Interviewer: What chemical problem does this site on Cmr5, a type III-B CRISPR protein from Sulfolobales, pose?

Designer: Its mostly helical surface mixes charged and greasy side chains, and burying a charge without a partner is costly. All structures and binding outcomes here are predictions, untested by experiment.

Interviewer: The target sequence is: MQIEAKKVAALYARWLRLPEDALFHGGRGPVMKIYDALKSAKNKDDIKSILDLSKYEMEKQTLNDLTRLVNEILNRIQNMNDSDAVAFTLEVFRYFQIALATKIEDIKKGYWA

The starting minibinder, 76 residues long, is: MESELERRRRALYREARRAYAEVRRRLREDPGEISYKSAADLLRELIDILARGGISEERFRRAEEVFELLRAFVLD

Folding the sequences together gives this model.
């Protein structure tokens, strides 16, 4: 669970900068709001509600970037119970923020978070 | 004369295509495996990014980083 969340977070943190010249800036606000809300999630319905990105104001590029991460999370939690889904989703968002600032060599070696 | 960056782009493109073929092969044997579905989607986009010449050095390095993670996390 935790190892898989770290992998998802790392892939998508590095992925979000590939297709465009823009760096992932200014997205910290929406990501922090989502993370804070997830701390109170109890079940998968809460997760789906919190991860409905249409509820948050953000730049189009940030929305595009986060949509990929959210879709990956939702696909993976389909087969989890509520407790595991909440834990996984929280850990993905926690690791995502850390991975954005972590060198790839450290990620590959496990020297992070 | 072809630049070193363009040579490296084409090499990574070929590696990404080989990895994509391998992931598609694994997915046929295990259709429900989410990691293979995700890897196939990401590799397809990575291939599209690498298909054209003129990629910036910065964008190429980011593509290289993502490919390294995909290999380490999904294929190995």

Each candidate is compared with the template, the best design so far. How does L42K/L69F fare?

Designer: Predicted binding is reduced. These substitutions put a charge on binder helix 2 and a ring on helix 3, but neither design docks convincingly, so contacts offer no explanation.

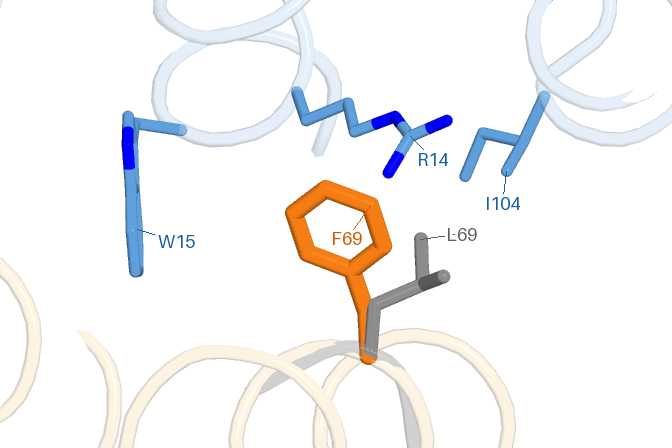
L69F near target Arg14 and Trp15, old binder overlaid on the new pose, with old side chains gray, new ones orange and target residues blue. Here and below, any dashes link polar atoms that lie close in one sampled model; a bond that most other predictions lack is treated as absent in the text.

Interviewer: What about E68Q/L69D, both in helix 3?

Designer: It also reduces predicted binding. One acid disappears and another replaces a leucine, with placement still uncertain.

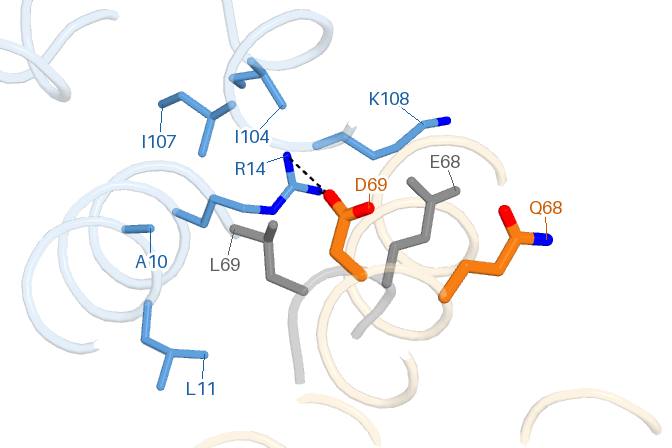
E68Q/L69D near target Leu11, Arg14 and Lys108.

Interviewer: And S35Y/E45Y/F73W?

Designer: Predicted binding is reduced. Bulkier aromatic side chains on helices 2 and 3 yield no dependable pose.

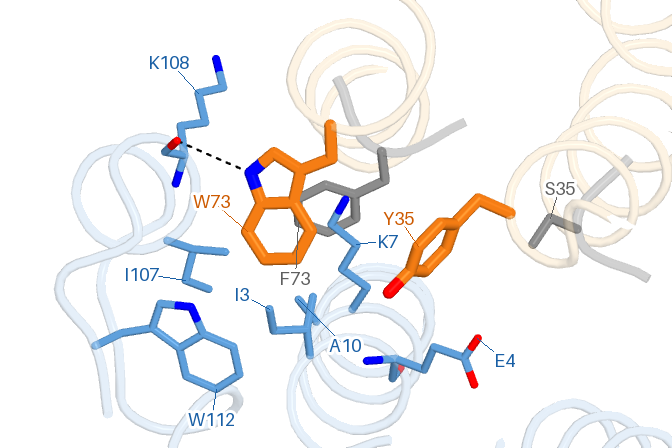
S35Y/F73W near target Ile3, Lys7 and Ile107.

Interviewer: E45D/L69R?

Designer: Shortening an acid and swapping leucine for arginine reduces predicted binding. The interface remains unresolved.

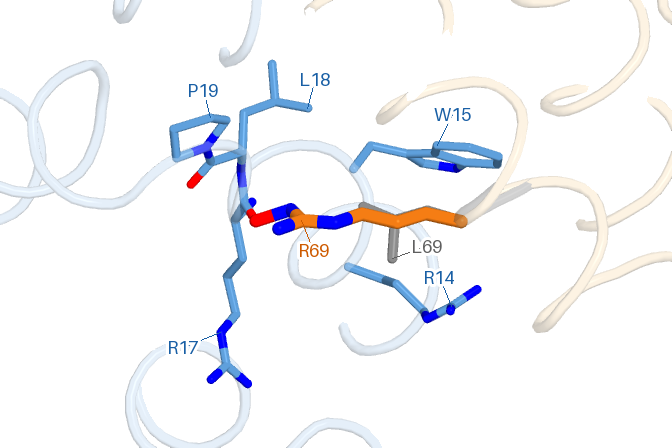
L69R near target Arg14 and Trp15, old binder overlaid on the new pose.

Interviewer: What does I34N/L69I/F73D do?

Designer: It reduces predicted binding. Two greasy side chains turn polar and a leucine changes shape, without settling where the binder sits.

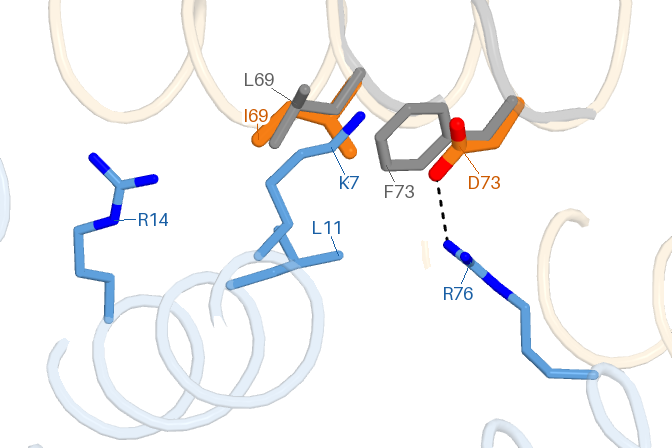
L69I/F73D near target Lys7 and Leu11, old binder overlaid on the new pose.

Interviewer: And R62T/A63E/L69I?

Designer: Predicted binding is reduced with this more negative helix 3. No trustworthy contacts show why, and the starting design remains the template.

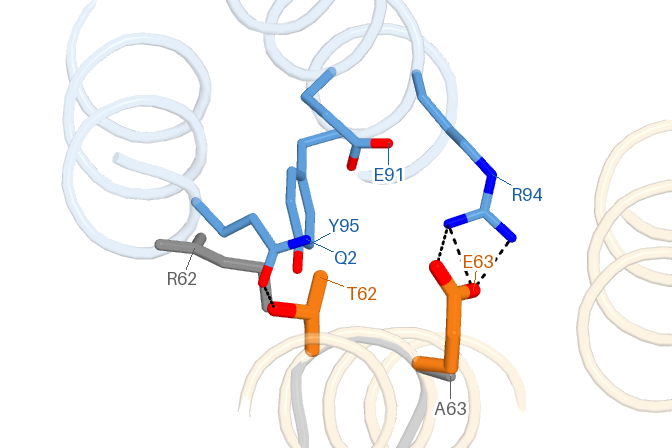
R62T/A63E near target Glu91, Arg94 and Tyr95, old binder overlaid on the new pose.

Interviewer: How about S35D/F73W?

Designer: Predicted binding is improved, and a credible pose emerges. Binder Asp35 forms a salt bridge with target Arg76 and hydrogen-bonds to the backbone of target Gln2 and Ile3. Binder Trp73 lies against target Lys7, Ala10, Leu11 and Ile107, a largely nonpolar bed suited to a broad ring. Trp73 appeared earlier in different company without helping, so I credit the pair. This becomes the template.

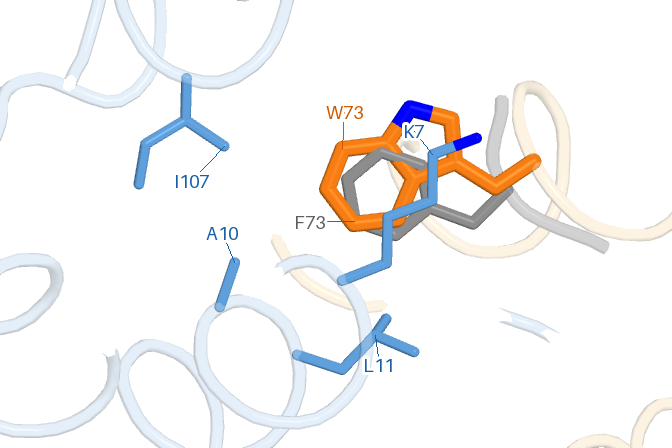
F73W with target Lys7, Ala10, Leu11 and Ile107.

Interviewer: Then R62L/E65K, in helix 3?

Designer: Predicted binding is sharply reduced, and the pose becomes unreliable. In the template, binder Arg62 rests against target Arg17 despite their like charges, while binder Glu65 pairs with target Arg14. Lysine there plausibly turns attraction into repulsion, though losing Arg62 may contribute.

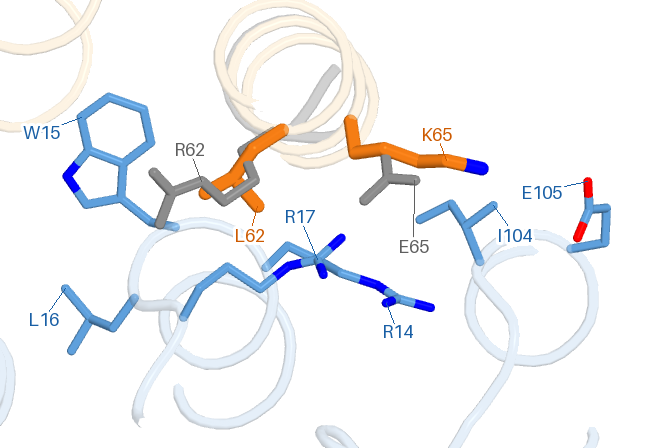
R62L/E65K overlaid on the earlier pose, near target Arg14 and Arg17.

Interviewer: I34H/E58Q?

Designer: That reduces predicted binding and leaves the docking uncertain. Binder Ile34 leans on target Asn75 and Arg76, where a rigid ring may fit poorly. Binder Glu58 has no consistent partner, but its lost charge could still matter.

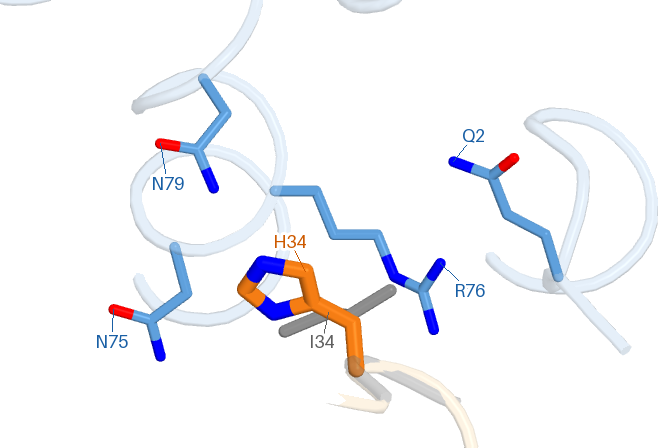
I34H near target Asn75 and Arg76.

Interviewer: What happens with D35F/E58K?

Designer: Predicted binding is greatly reduced, with no credible placement. Phenylalanine cannot reproduce binder Asp35's salt bridge or hydrogen bonds, and binder Lys58 adds positive charge against an arginine-rich site. Either could be responsible.

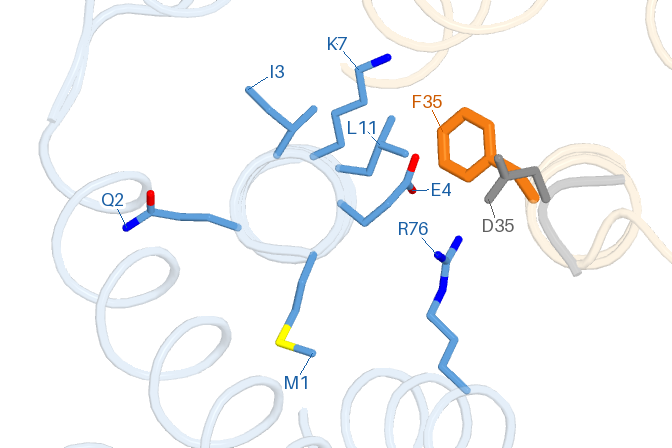
D35F near target Gln2, Ile3 and Arg76.

Interviewer: And S38T/W73H?

Designer: Predicted binding is reduced, although the pose survives. Binder Thr38 keeps serine's hydrogen bonds to target Glu72 and Arg76 and adds packing on Glu72, while binder Leu69 gains contact with target Arg14. But binder His73 touches only target Lys7, giving up Ala10, Leu11 and Ile107. That lost nonpolar coverage is the likelier cause.

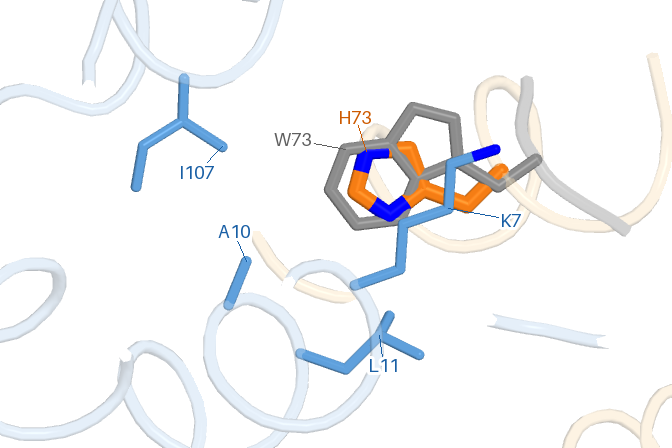
W73H with target Lys7, Ala10, Leu11 and Ile107.

Interviewer: What of S38A/L70I?

Designer: It reduces predicted binding steeply, and no reliable pose remains. Alanine lacks the hydroxyl that links binder Ser38 to target Glu72 and Arg76. Isoleucine's branching may also disturb the fit of binder position 70 against target Leu11.

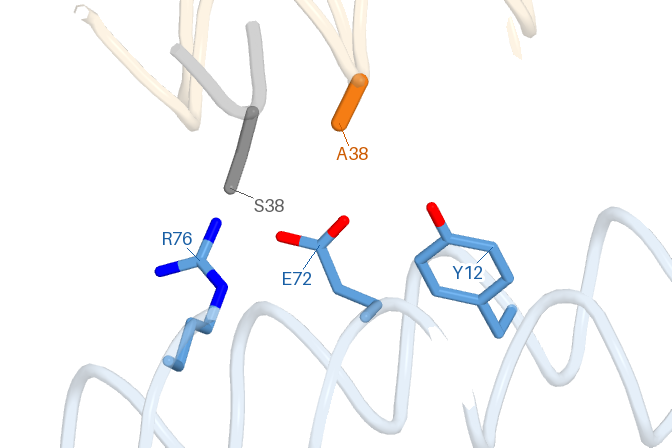
S38A near target Glu72 and Arg76.

Interviewer: D35L/I49M, both in helix 2?

Designer: Again predicted binding is greatly reduced, with placement in doubt. Leucine resembles aspartate in shape but cannot pair with target Arg76, suggesting that polarity matters here. However, binder Ile49, which contacts target Trp15, changes too.

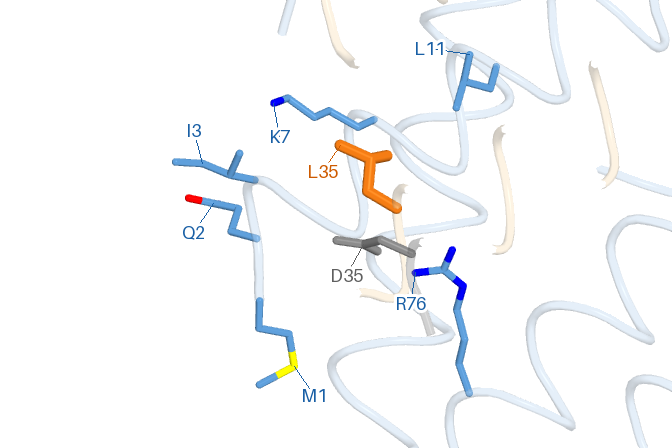
D35L near target Gln2, Ile3 and Arg76.

Interviewer: How does L27Y/D35K/E65R come out?

Designer: Predicted binding is severely reduced, and the pose dissolves. Binder Leu27, in helix 1, has no regular target contact. The other substitutions reverse the acids facing target Arg76 and Arg14, so repulsion is a reasonable inference.

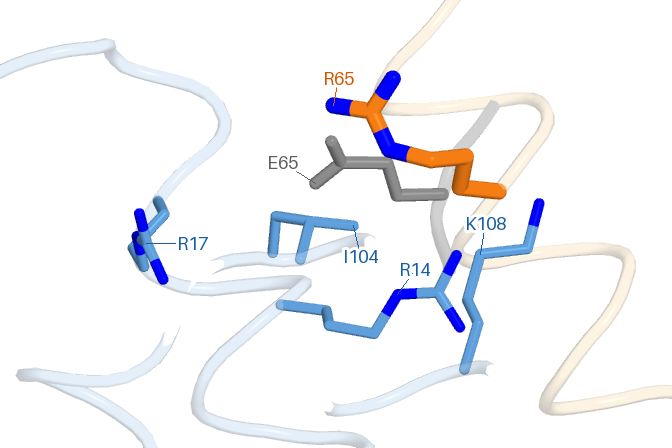
E65R near target Arg14, Arg17 and Lys108.

Interviewer: And R61Q/E68R/W73V?

Designer: There is a large reduction in predicted binding, with no clear docking. Removing binder Arg61 should ease repulsion from target Arg17. But binder Glu68's salt bridge to target Lys108 is sacrificed, and valine is probably too small to cover Trp73's patch.

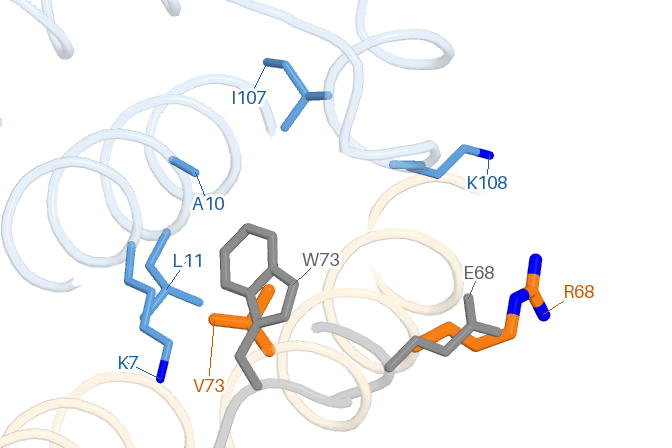
E68R/W73V near target Leu11, Ile107 and Lys108.

Interviewer: What about S38T/D41F/L46M, along helix 2?

Designer: Predicted binding is greatly improved. Binder Asp41 has no steady partner, whereas Phe41 packs against target Tyr12 and Arg68, whose flat groups suit a ring. Binder Thr38 again keeps its hydrogen bonds and adds packing on target Glu72, and binder Met46 retains leucine's contact with target Trp15. Binder Leu42 and Glu45 gain packing on target Leu11 and Arg68, respectively. No substitution is isolated, and all three enter the template.

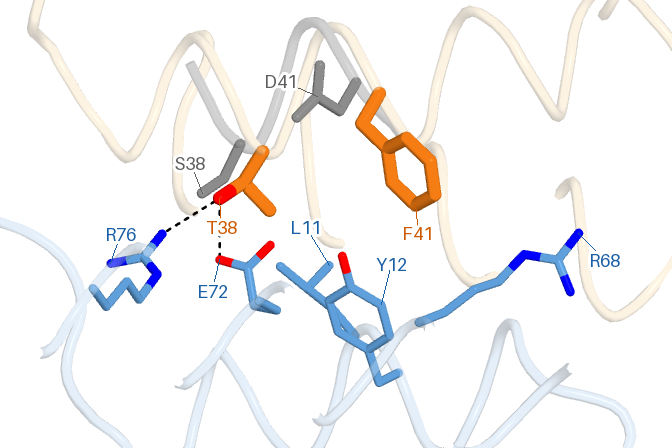
S38T/D41F with target Tyr12, Arg68, Glu72 and Arg76.

Interviewer: Then E45F/R62V?

Designer: Predicted binding is much reduced. Binder Phe45 still touches target Trp15 and Arg68, but loses glutamate's hydrogen bond to the former and salt bridge to the latter. Binder Val62 contacts target Trp15, forfeiting arginine's hydrogen bonds to the backbone of target Arg14 and Leu16. Binder Val74 also leaves target Ile3. Greasy contact apparently cannot replace those polar links.

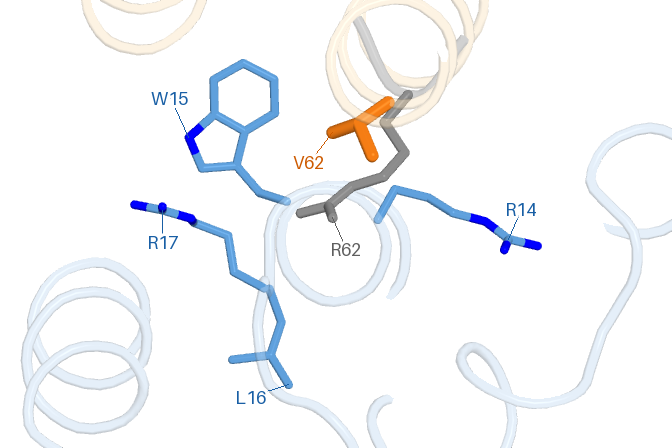
R62V with target Arg14, Trp15, Leu16 and Arg17.

Interviewer: F41M/L42F?

Designer: Predicted binding is essentially unchanged. Binder Met41 keeps target Tyr12, but both it and binder Glu45 lose packing on target Arg68. Binder Phe42 covers target Leu11, Tyr12 and Trp15, as leucine does. The patch seems tolerant of different hydrophobic shapes, and the template stays.

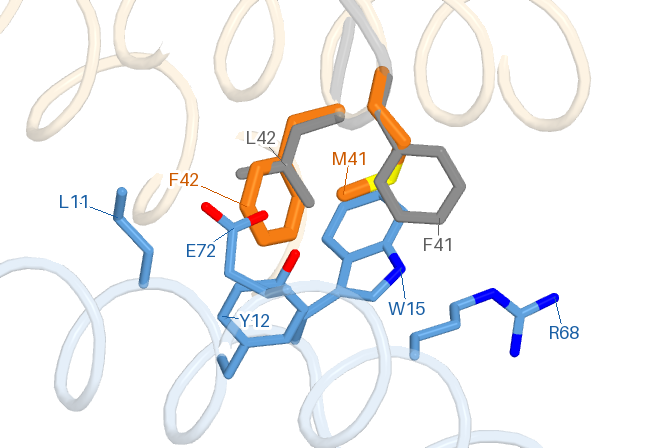
F41M/L42F with target Leu11, Tyr12, Trp15 and Arg68.

Interviewer: And I34K/K37S, in helix 2?

Designer: This pair improves predicted binding. Binder Lys34 preserves isoleucine's packing on target Asn75 and Arg76 and adds hydrogen bonds to Asn75's side chain and backbone, while its own backbone bonds to Arg76. A flexible chain with a polar tip seems to suit this spot. Binder Ser37 only grazes target Asn75, replacing a lysine without a steady partner, though its share is unknown. Both are kept.

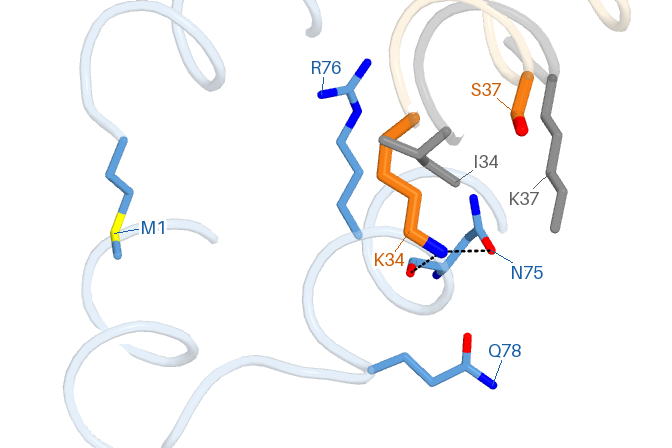
I34K/K37S with target Asn75, Arg76 and Gln78.

Interviewer: Which design is best overall?

Designer: That last candidate, carrying I34K/S35D/K37S/S38T/D41F/L46M/F73W. Its interface is modelled confidently, and predicted binding is greatly improved over the start.

Its sequence is: MESELERRRRALYREARRAYAEVRRRLREDPGEKDYSTAAFLLREMIDILARGGISEERFRRAEEVFELLRAWVLD

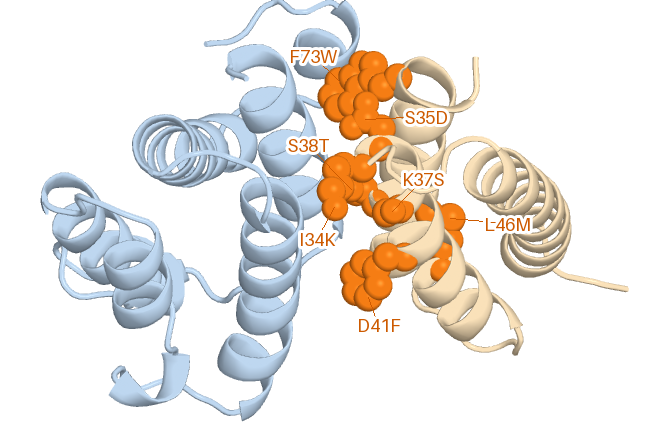
The final complex, target pale blue and binder pale orange, with side chains differing from the start as orange spheres.

Interviewer: So what does this target want from a binder?

Designer: The predictions favor a hydrophobic center edged with matched polar groups, presented by helices 2 and 3. Binder positions 41, 42, 46, 49, 69 and 70 supply nonpolar side chains around target Leu11, Tyr12, Trp15 and Ile104, with tryptophan at 73 spanning target Ala10, Leu11 and Ile107.

Around them, binder acids at 35, 45, 65 and 68 meet target Arg76, Arg68, Arg14 and Lys108, respectively, and binder Glu58 ends up paired with target Arg17. The favored binder also has a small hydroxyl side chain at 38, with lysine at 34 and arginine at 62 reaching the target backbone.

Avoid reversing those acids, making 35, 45 or 62 greasy, removing the hydroxyl at 38, or shrinking 73. Since the substitutions come in groups, each preference remains an inference.